Researcher: The target is a DUF4159 domain-containing protein from a Gammaproteobacteria bacterium, possibly just one domain of it.

Target sequence: MTVAAMTRLRLRRIVALAILLITPTLQAQDGSPEYVDLRFVTVASDQQTEWAPLLRKRRDVVQEQGMAFFHVFQRLRGPLGVYLIVTPHTPVGTPASERANTYWLEDLQKTVASQSLITAINYTGPPTNSWSHPAEPFMLARRFTAAADQSNSYGQWLAGELSPAYRDAGVDDARTLRAVVGWGPGTWIHLTFMDSWPGKRLGLDQSMLNRGAAMVVGEEYYLYSFREDLSYTAD

Starting minibinder, 82 residues: GDDDDDEEELRHDLSALKSYFKQMGAPKEEMREQIENFLEENDLDSEEAEEAAEEFLAKADDDFDEAFDEFSDALIEARRRR

Predicted structure:
Amino acid sequence: MTVAAMTRLRLRRIVALAILLITPTLQAQDGSPEYVDLRFVTVASDQQTEWAPLLRKRRDVVQEQGMAFFHVFQRLRGPLGVYLIVTPHTPVGTPASERANTYWLEDLQKTVASQSLITAINYTGPPTNSWSHPAEPFMLARRFTAAADQSNSYGQWLAGELSPAYRDAGVDDARTLRAVVGWGPGTWIHLTFMDSWPGKRLGLDQSMLNRGAAMVVGEEYYLYSFREDLSYTAD
Amino acid sequence: GDDDDDEEELRHDLSALKSYFKQMGAPKEEMREQIENFLEENDLDSEEAEEAAEEFLAKADDDFDEAFDEFSDALIEARRRR
Repeated sequence: MTVAAMTRLRLRRIVALAILLITPTLQAQDGSPEYVDLRFVTVASDQQTEWAPLLRKRRDVVQEQGMAFFHVFQRLRGPLGVYLIVTPHTPVGTPASERANTYWLEDLQKTVASQSLITAINYTGPPTNSWSHPAEPFMLARRFTAAADQSNSYGQWLAGELSPAYRDAGVDDARTLRAVVGWGPGTWIHLTFMDSWPGKRLGLDQSMLNRGAAMVVGEEYYLYSFREDLSYTAD
Repeated sequence: GDDDDDEEELRHDLSALKSYFKQMGAPKEEMREQIENFLEENDLDSEEAEEAAEEFLAKADDDFDEAFDEFSDALIEARRRR
């Protein structure tokens, strides 16, 4: 039994089996991962006023090209001009992806002091075609690094324990993502939404939470607000 | 079955890696770092895979798409031999 084969097969089969038990319409693409891109951007200090109009132009370009969503979040604490842009992953070689990349590289990148991009798989939570403008204005983004020999077990804990616990607590829009490209091995991202900071206490079982924490060697979190004026969701 | 699913996941992840490099306009050193991380995450960090990675990096300036597709095929073949 290989850990990598177990992780890939277990996760996809658990989700696919649950979906198949609930609705036959999910049979068509159950085996394909849903990729999303998360772009973390720090805008150059002397470009703060130029950034938003240029980003709106990029939003309009990708909207014209049919991108399903373009969600922009702004960091609430820390340096000014820090953003997270969340989009579907665009397959390589499409005309849409080439035009969007050209605009980013030629125009928008000049306003940026630093950036990092990750491509991640939507691991638990709602399917990406249901990702709309968040109903709640704040998003907590947490980056977890699993210990080298614990990443598979961490994923099992997410799918088998944390995600059901969120649903039992009435949280239907929590998202866990597995980073595939852009960061180091074993990296996971949790996105949760809230009406106010620090958010509602959920009463999750502490013993369950401790089991997950024991598999993690690094954790960072960031609070964002949703920037509806910079964002787009397809109807 | 399972072998087809495993290989298909790797193909999708490799397509994501290709798109990542194109979106970032990544310099060679960043591409090397991300390839090393990718190989480790997928249990493909062998001497053969490292050699394929360096061959890609050497050719990427001339024809990125062809060089990457050859690299991708090499990794798929390495997965099949496991």

Which site are we looking at?

Modeller: A surface of target strands, including Tyr35, Gln115 to Thr119 and Ala179 to Val181, with neighbouring loops and a helix. Every structure and outcome here is computed by prediction, and none is measured. Each mutant is compared with the best design so far, the parent sequence.

Researcher: What does R82Q do, at the binder's C-terminus?

Modeller: The starting design has no reliable placement on the target, so Arg82 has no known partner. The mutant ranks about the same. Its placement is just as uncertain, and the edit is dropped.

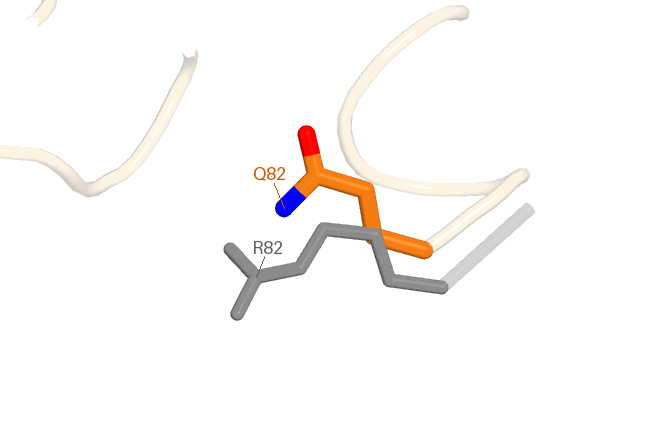
R82Q, with no target residue near enough to draw; close-ups show old side chains gray, new ones orange and target residues blue. These views use one predicted model apiece and draw its polar contacts as dashes; the description keeps to bonds found in a majority of the models.

Researcher: And A16I in helix 1, E30Q in helix 2 and R82Q together, again with no known contacts beforehand?

Modeller: This mutant is predicted to bind better and becomes the parent sequence. Binder Ile16 rests against target Tyr35, while Gln30 and Gln82 find no consistent partner. A larger hydrophobic side chain plausibly anchors the helix on that ring, but the gain belongs to the edits as a set.

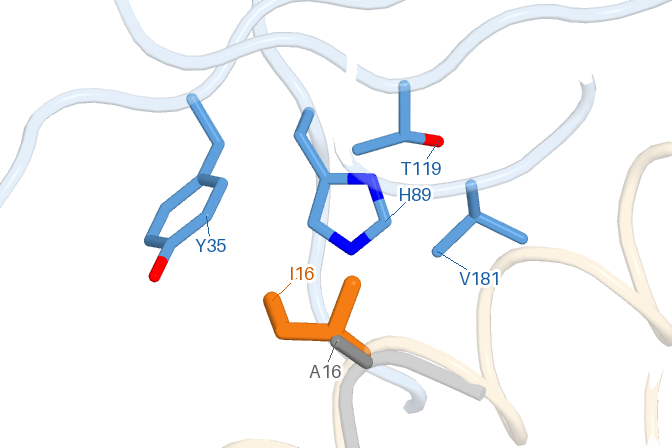
A16I, with the old binder overlaid on the new pose, beside target Tyr35, His89, Thr119 and Val181.

Researcher: What about D13L in helix 1?

Modeller: Binder Asp13 makes no lasting target contact. Predicted affinity is essentially unchanged, so Asp13 stays. The leucine grazes target Tyr35 and the pose shifts. Binder Ile16 reaches target Val181, but hydrogen bonds from binder His12 and Ser19 disappear, so the changes may cancel.

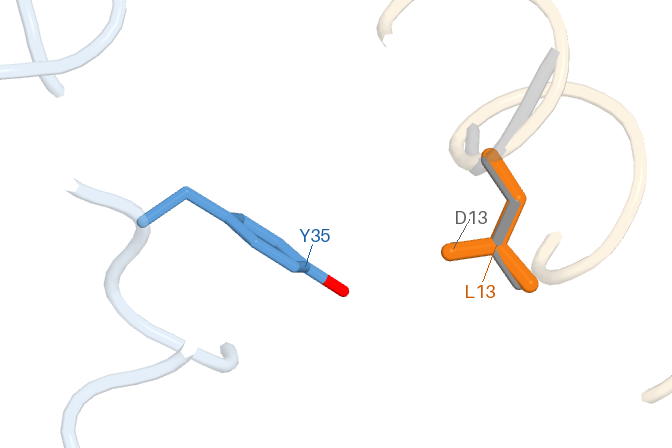
D13L, with the old binder overlaid on the new pose, beside target Tyr35.

Researcher: Binder Asp43, in a loop, lies against target Leu9. How does D43Y fare?

Modeller: It ranks level with the parent sequence and is not kept. The tyrosine has no stable partner, which suggests the Leu9 contact matters little.

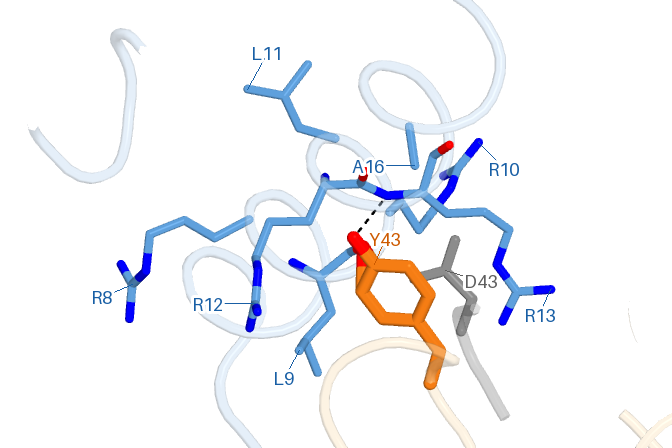
D43Y near target Arg8 to Arg13 and Ala16.

Researcher: What if Y20V, D43Q and D45K are combined?

Modeller: Binder Tyr20, in helix 1, hydrogen-bonds to the target's Leu117 backbone and packs against Leu117, Val181 and Gly182. In the binder's loop, Asp43 meets target Leu9 and Asp45 brushes target Ala5. The result is a predicted loss, and the binder no longer docks reliably. Valine cannot make tyrosine's side-chain hydrogen bond, but the loop edits could also be responsible.

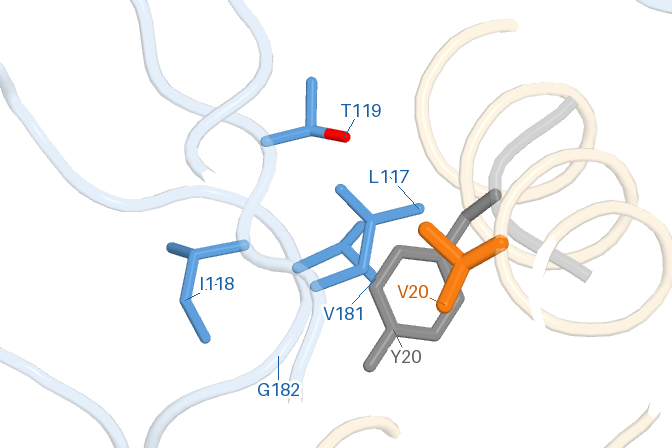
Y20V among target Leu117, Ile118, Thr119, Val181 and Gly182.

Researcher: Binder Lys22, in helix 1, packs against target Val92 and forms a salt bridge with target Glu98. What happens with K22M?

Modeller: The ranking hardly moves, and Lys22 stays. In a shifted pose, methionine retains the Val92 packing and its backbone hydrogen-bonds to target Asn101. The salt bridge seems dispensable.

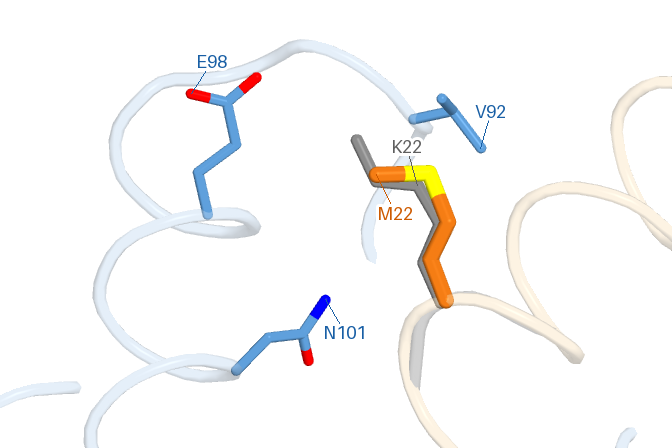
K22M beside target Val92, Glu98 and Asn101.

Researcher: And K22E with E40L and L44A?

Modeller: Besides those Lys22 contacts, binder Glu40 in helix 2 pairs with target Arg8, and the binder's loop residue Leu44 skims target Leu9. This mutant is predicted to bind worse, and its placement becomes uncertain. Glutamate may repel target Glu98 where neutral methionine does not, though the other edits prevent a firm attribution.

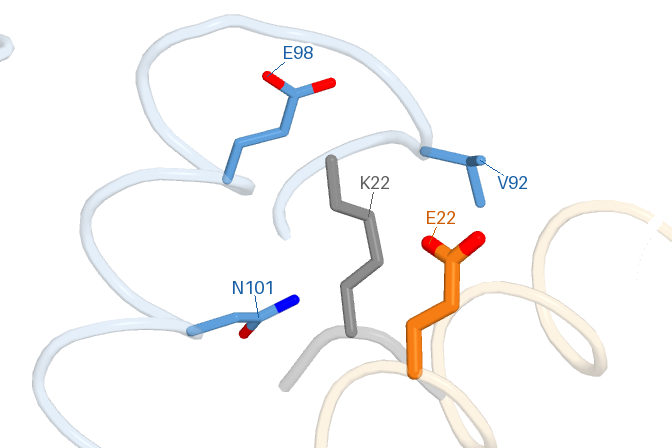
K22E beside target Val92, Glu98 and Asn101.

Researcher: What does Y20D do alone?

Modeller: It removes the ring that lies on target Leu117, Val181 and Gly182, along with its hydrogen bond. Predicted affinity decreases sharply, and no dependable pose remains. A likely cost is placing a negative charge on a partly hydrophobic surface near target Asp37.

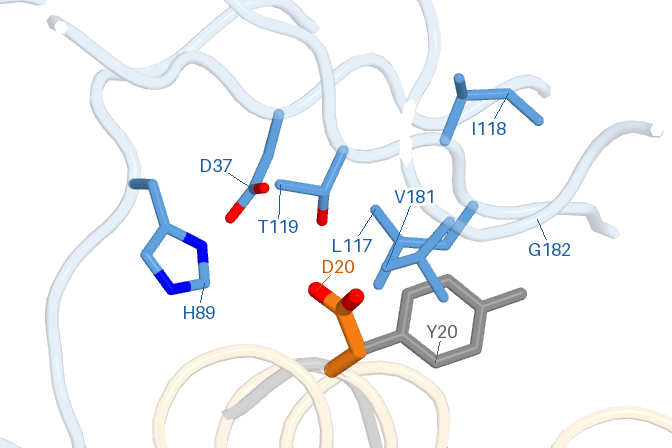
Y20D, overlaid on the earlier pose, among target Asp37, His89, Leu117, Thr119 and Val181.

Researcher: Binder Gln34, in helix 2, only grazes target Val181 and Gly182. How about Q34S?

Modeller: That is a large predicted loss, with no settled docking. Such light contacts do not explain it, although serine does have much less reach.

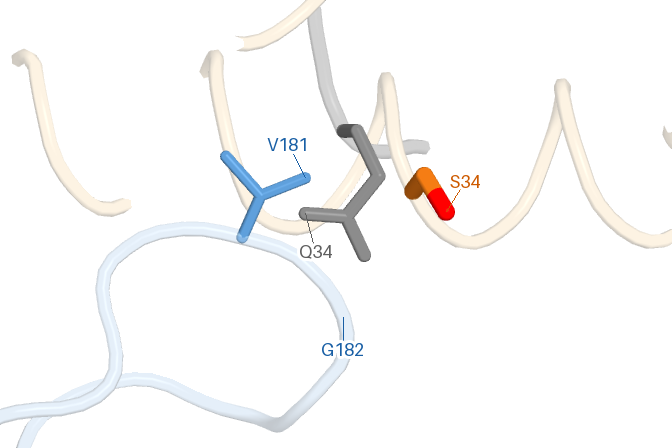
Q34S near target Val181 and Gly182.

Researcher: And Q34Y, putting a ring at that same lightly touching position?

Modeller: It ranks far lower, again without a trustworthy pose. Since both smaller and larger replacements lose, glutamine's particular shape or amide may matter.

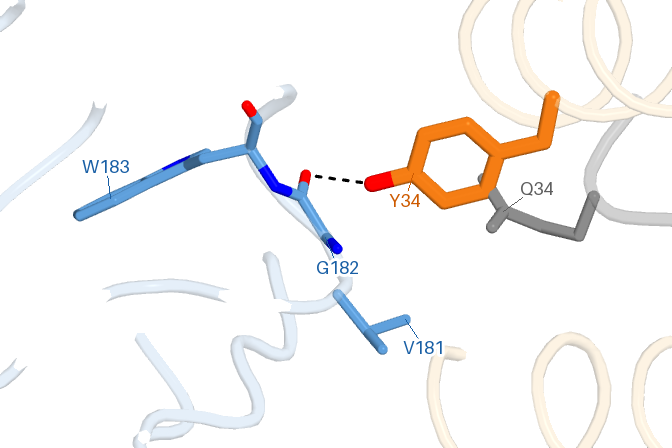
Q34Y near target Val181, Gly182 and Trp183.

Researcher: What about Y20N, replacing the tyrosine that packs across the target's strands and bonds to its Leu117 backbone?

Modeller: This mutant is predicted to bind far better and becomes the parent sequence. Asn20 still packs against target Leu117 and now hydrogen-bonds to target Thr119. The pose shifts, bringing binder Ile16 and Leu17 onto target Val181. Binder Gln23 gains a hydrogen bond to target Arg39 and loses one to target Asp37, while binder His12 loses its bond to target Tyr35.

The smaller residue probably lets helix 1 settle more snugly. Size cannot be everything, given aspartate's result: asparagine is also neutral and can donate a side-chain hydrogen bond, which valine cannot.

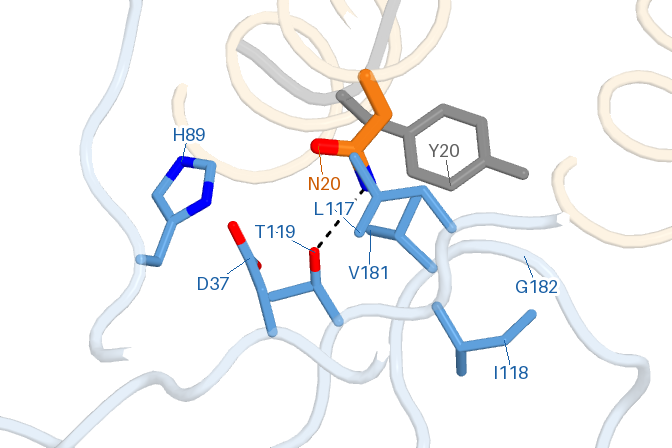
Y20N among target Asp37, His89, Leu117, Thr119 and Val181.

Researcher: How does Q34M fare in this parent sequence?

Modeller: Binder Gln34 now hydrogen-bonds to the target's Leu117 backbone and packs against Gly182. With the edit, predicted affinity decreases. Methionine only brushes those residues, apparently because similar length cannot substitute for the amide.

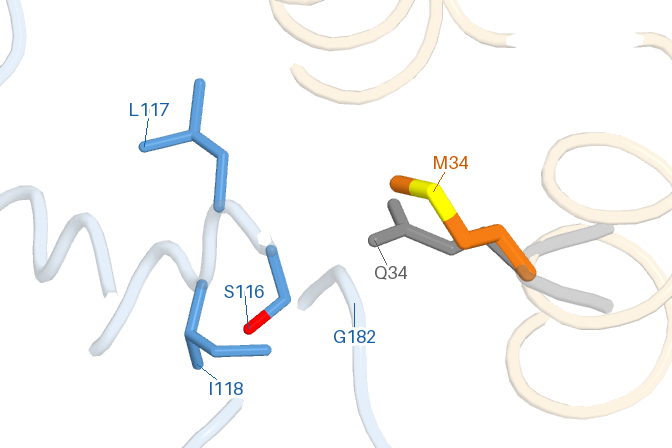
Q34M beside target Ser116, Leu117, Ile118 and Gly182.

Researcher: And Q34D, replacing that same hydrogen-bonding glutamine with an acid?

Modeller: It ranks lower. Aspartate just skims target Gly182, and binder Asn37 loses its hydrogen bond to that residue's backbone. All the replacements at this position fit a need for a long, neutral amide.

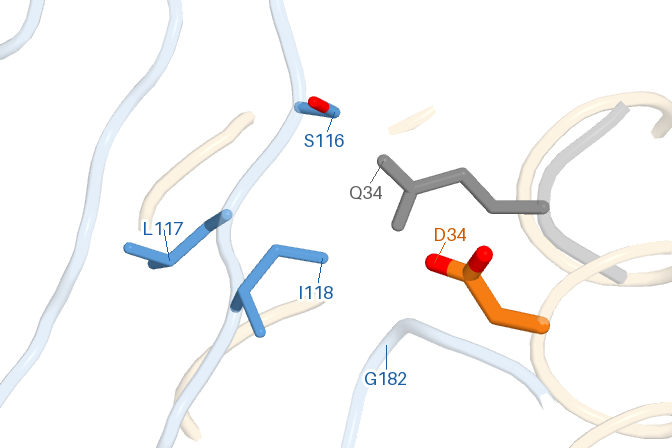
Q34D beside target Ser116, Leu117, Ile118 and Gly182.

Researcher: Binder Glu41, in helix 2, forms a salt bridge with target Arg178 and packs against target Pro185. What does E41Q do?

Modeller: It gives a predicted gain and is carried forward. Gln41 gives up the salt bridge, hydrogen-bonds to the target's Ala179 backbone and packs against Val180 and Pro185. A neutral amide likely tucks against this strand more easily than a carboxylate, which is costly to strip of water.

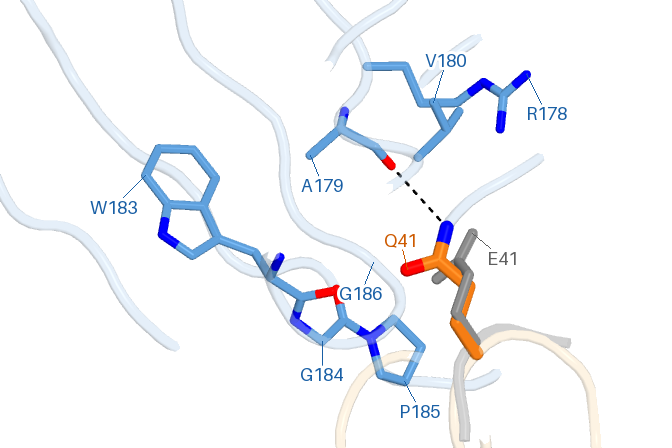
E41Q among target Arg178, Ala179, Val180 and Pro185.

Researcher: What about R81G in helix 4?

Modeller: Binder Arg81 has no regular target partner. Predicted affinity holds steady, and the edit is left out. Glycine has no partner either, consistent with a position outside the interface.

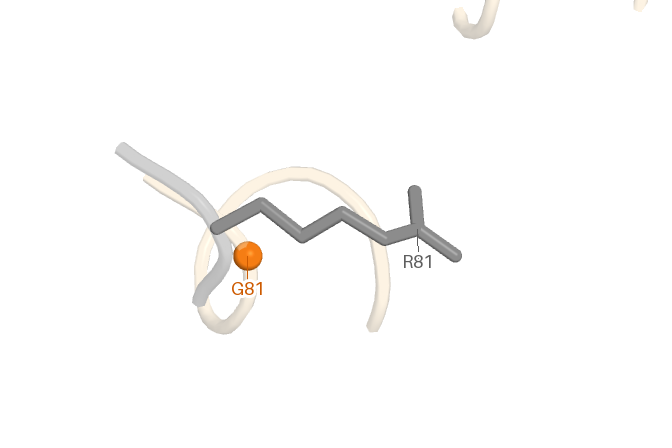
R81G, with no target residue close enough to show.

Researcher: And L39I in helix 2?

Modeller: Binder Leu39 does not engage the target consistently. The mutant ranks much the same, so leucine stays. Isoleucine also stays clear of the target, and probably preserves the position's hydrophobic role.

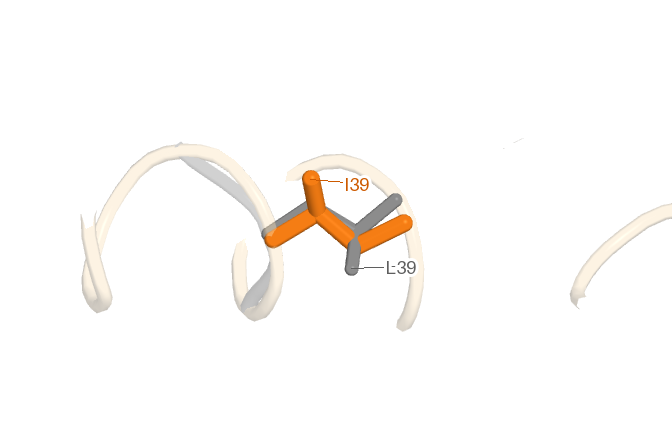
L39I, with the old binder overlaid on the new pose and no target residue within drawing range.

Researcher: Which design is best overall?

Modeller: The one carrying A16I, Y20N, E30Q, E41Q and R82Q. It is predicted to bind far better than the start, with a confidently modelled interface.

Final sequence: GDDDDDEEELRHDLSILKSNFKQMGAPKEQMREQIENFLEQNDLDSEEAEEAAEEFLAKADDDFDEAFDEFSDALIEARRRQ

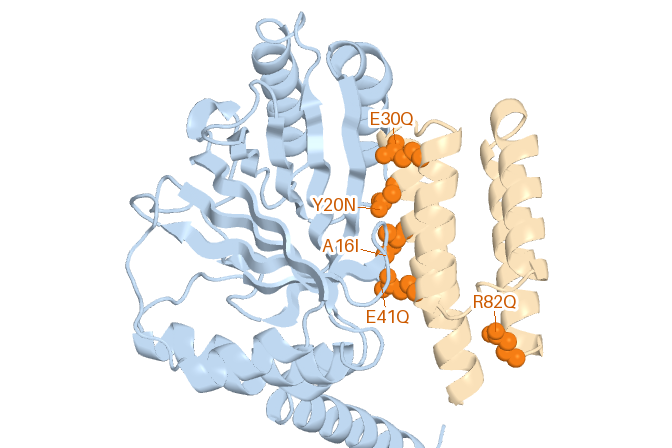
The final complex, with the target pale blue, the binder pale orange and side chains that differ from the start as orange spheres.

Researcher: So what does this target want from a binder?

Modeller: The predictions favor hydrophobic packing from helix 1 combined with neutral amides. Binder Ile16 covers target Tyr35, His89, Thr119 and Val181, supported by binder His12 and Leu17. Position 20 favors a compact asparagine bonding to target Thr119. Binder Ser19, Gln23 and Met24 extend the interface to target Val92, Arg39 and Gln115 to Leu117, though they are untested by edits.

Helix 2 offers amides to the target's backbone: binder Gln30 to Gln115, Gln34 to Leu117, Asn37 to Gly182 and Gln41 to Ala179. Single edits support glutamine at 34 and 41.

The predictions argue against acids at binder positions 20, 34 and 41, and possibly 22, against a bulky ring at 20, and against any of the tested replacements for Gln34. Single edits at 13, 39, 43, 81 and 82 make little predicted difference.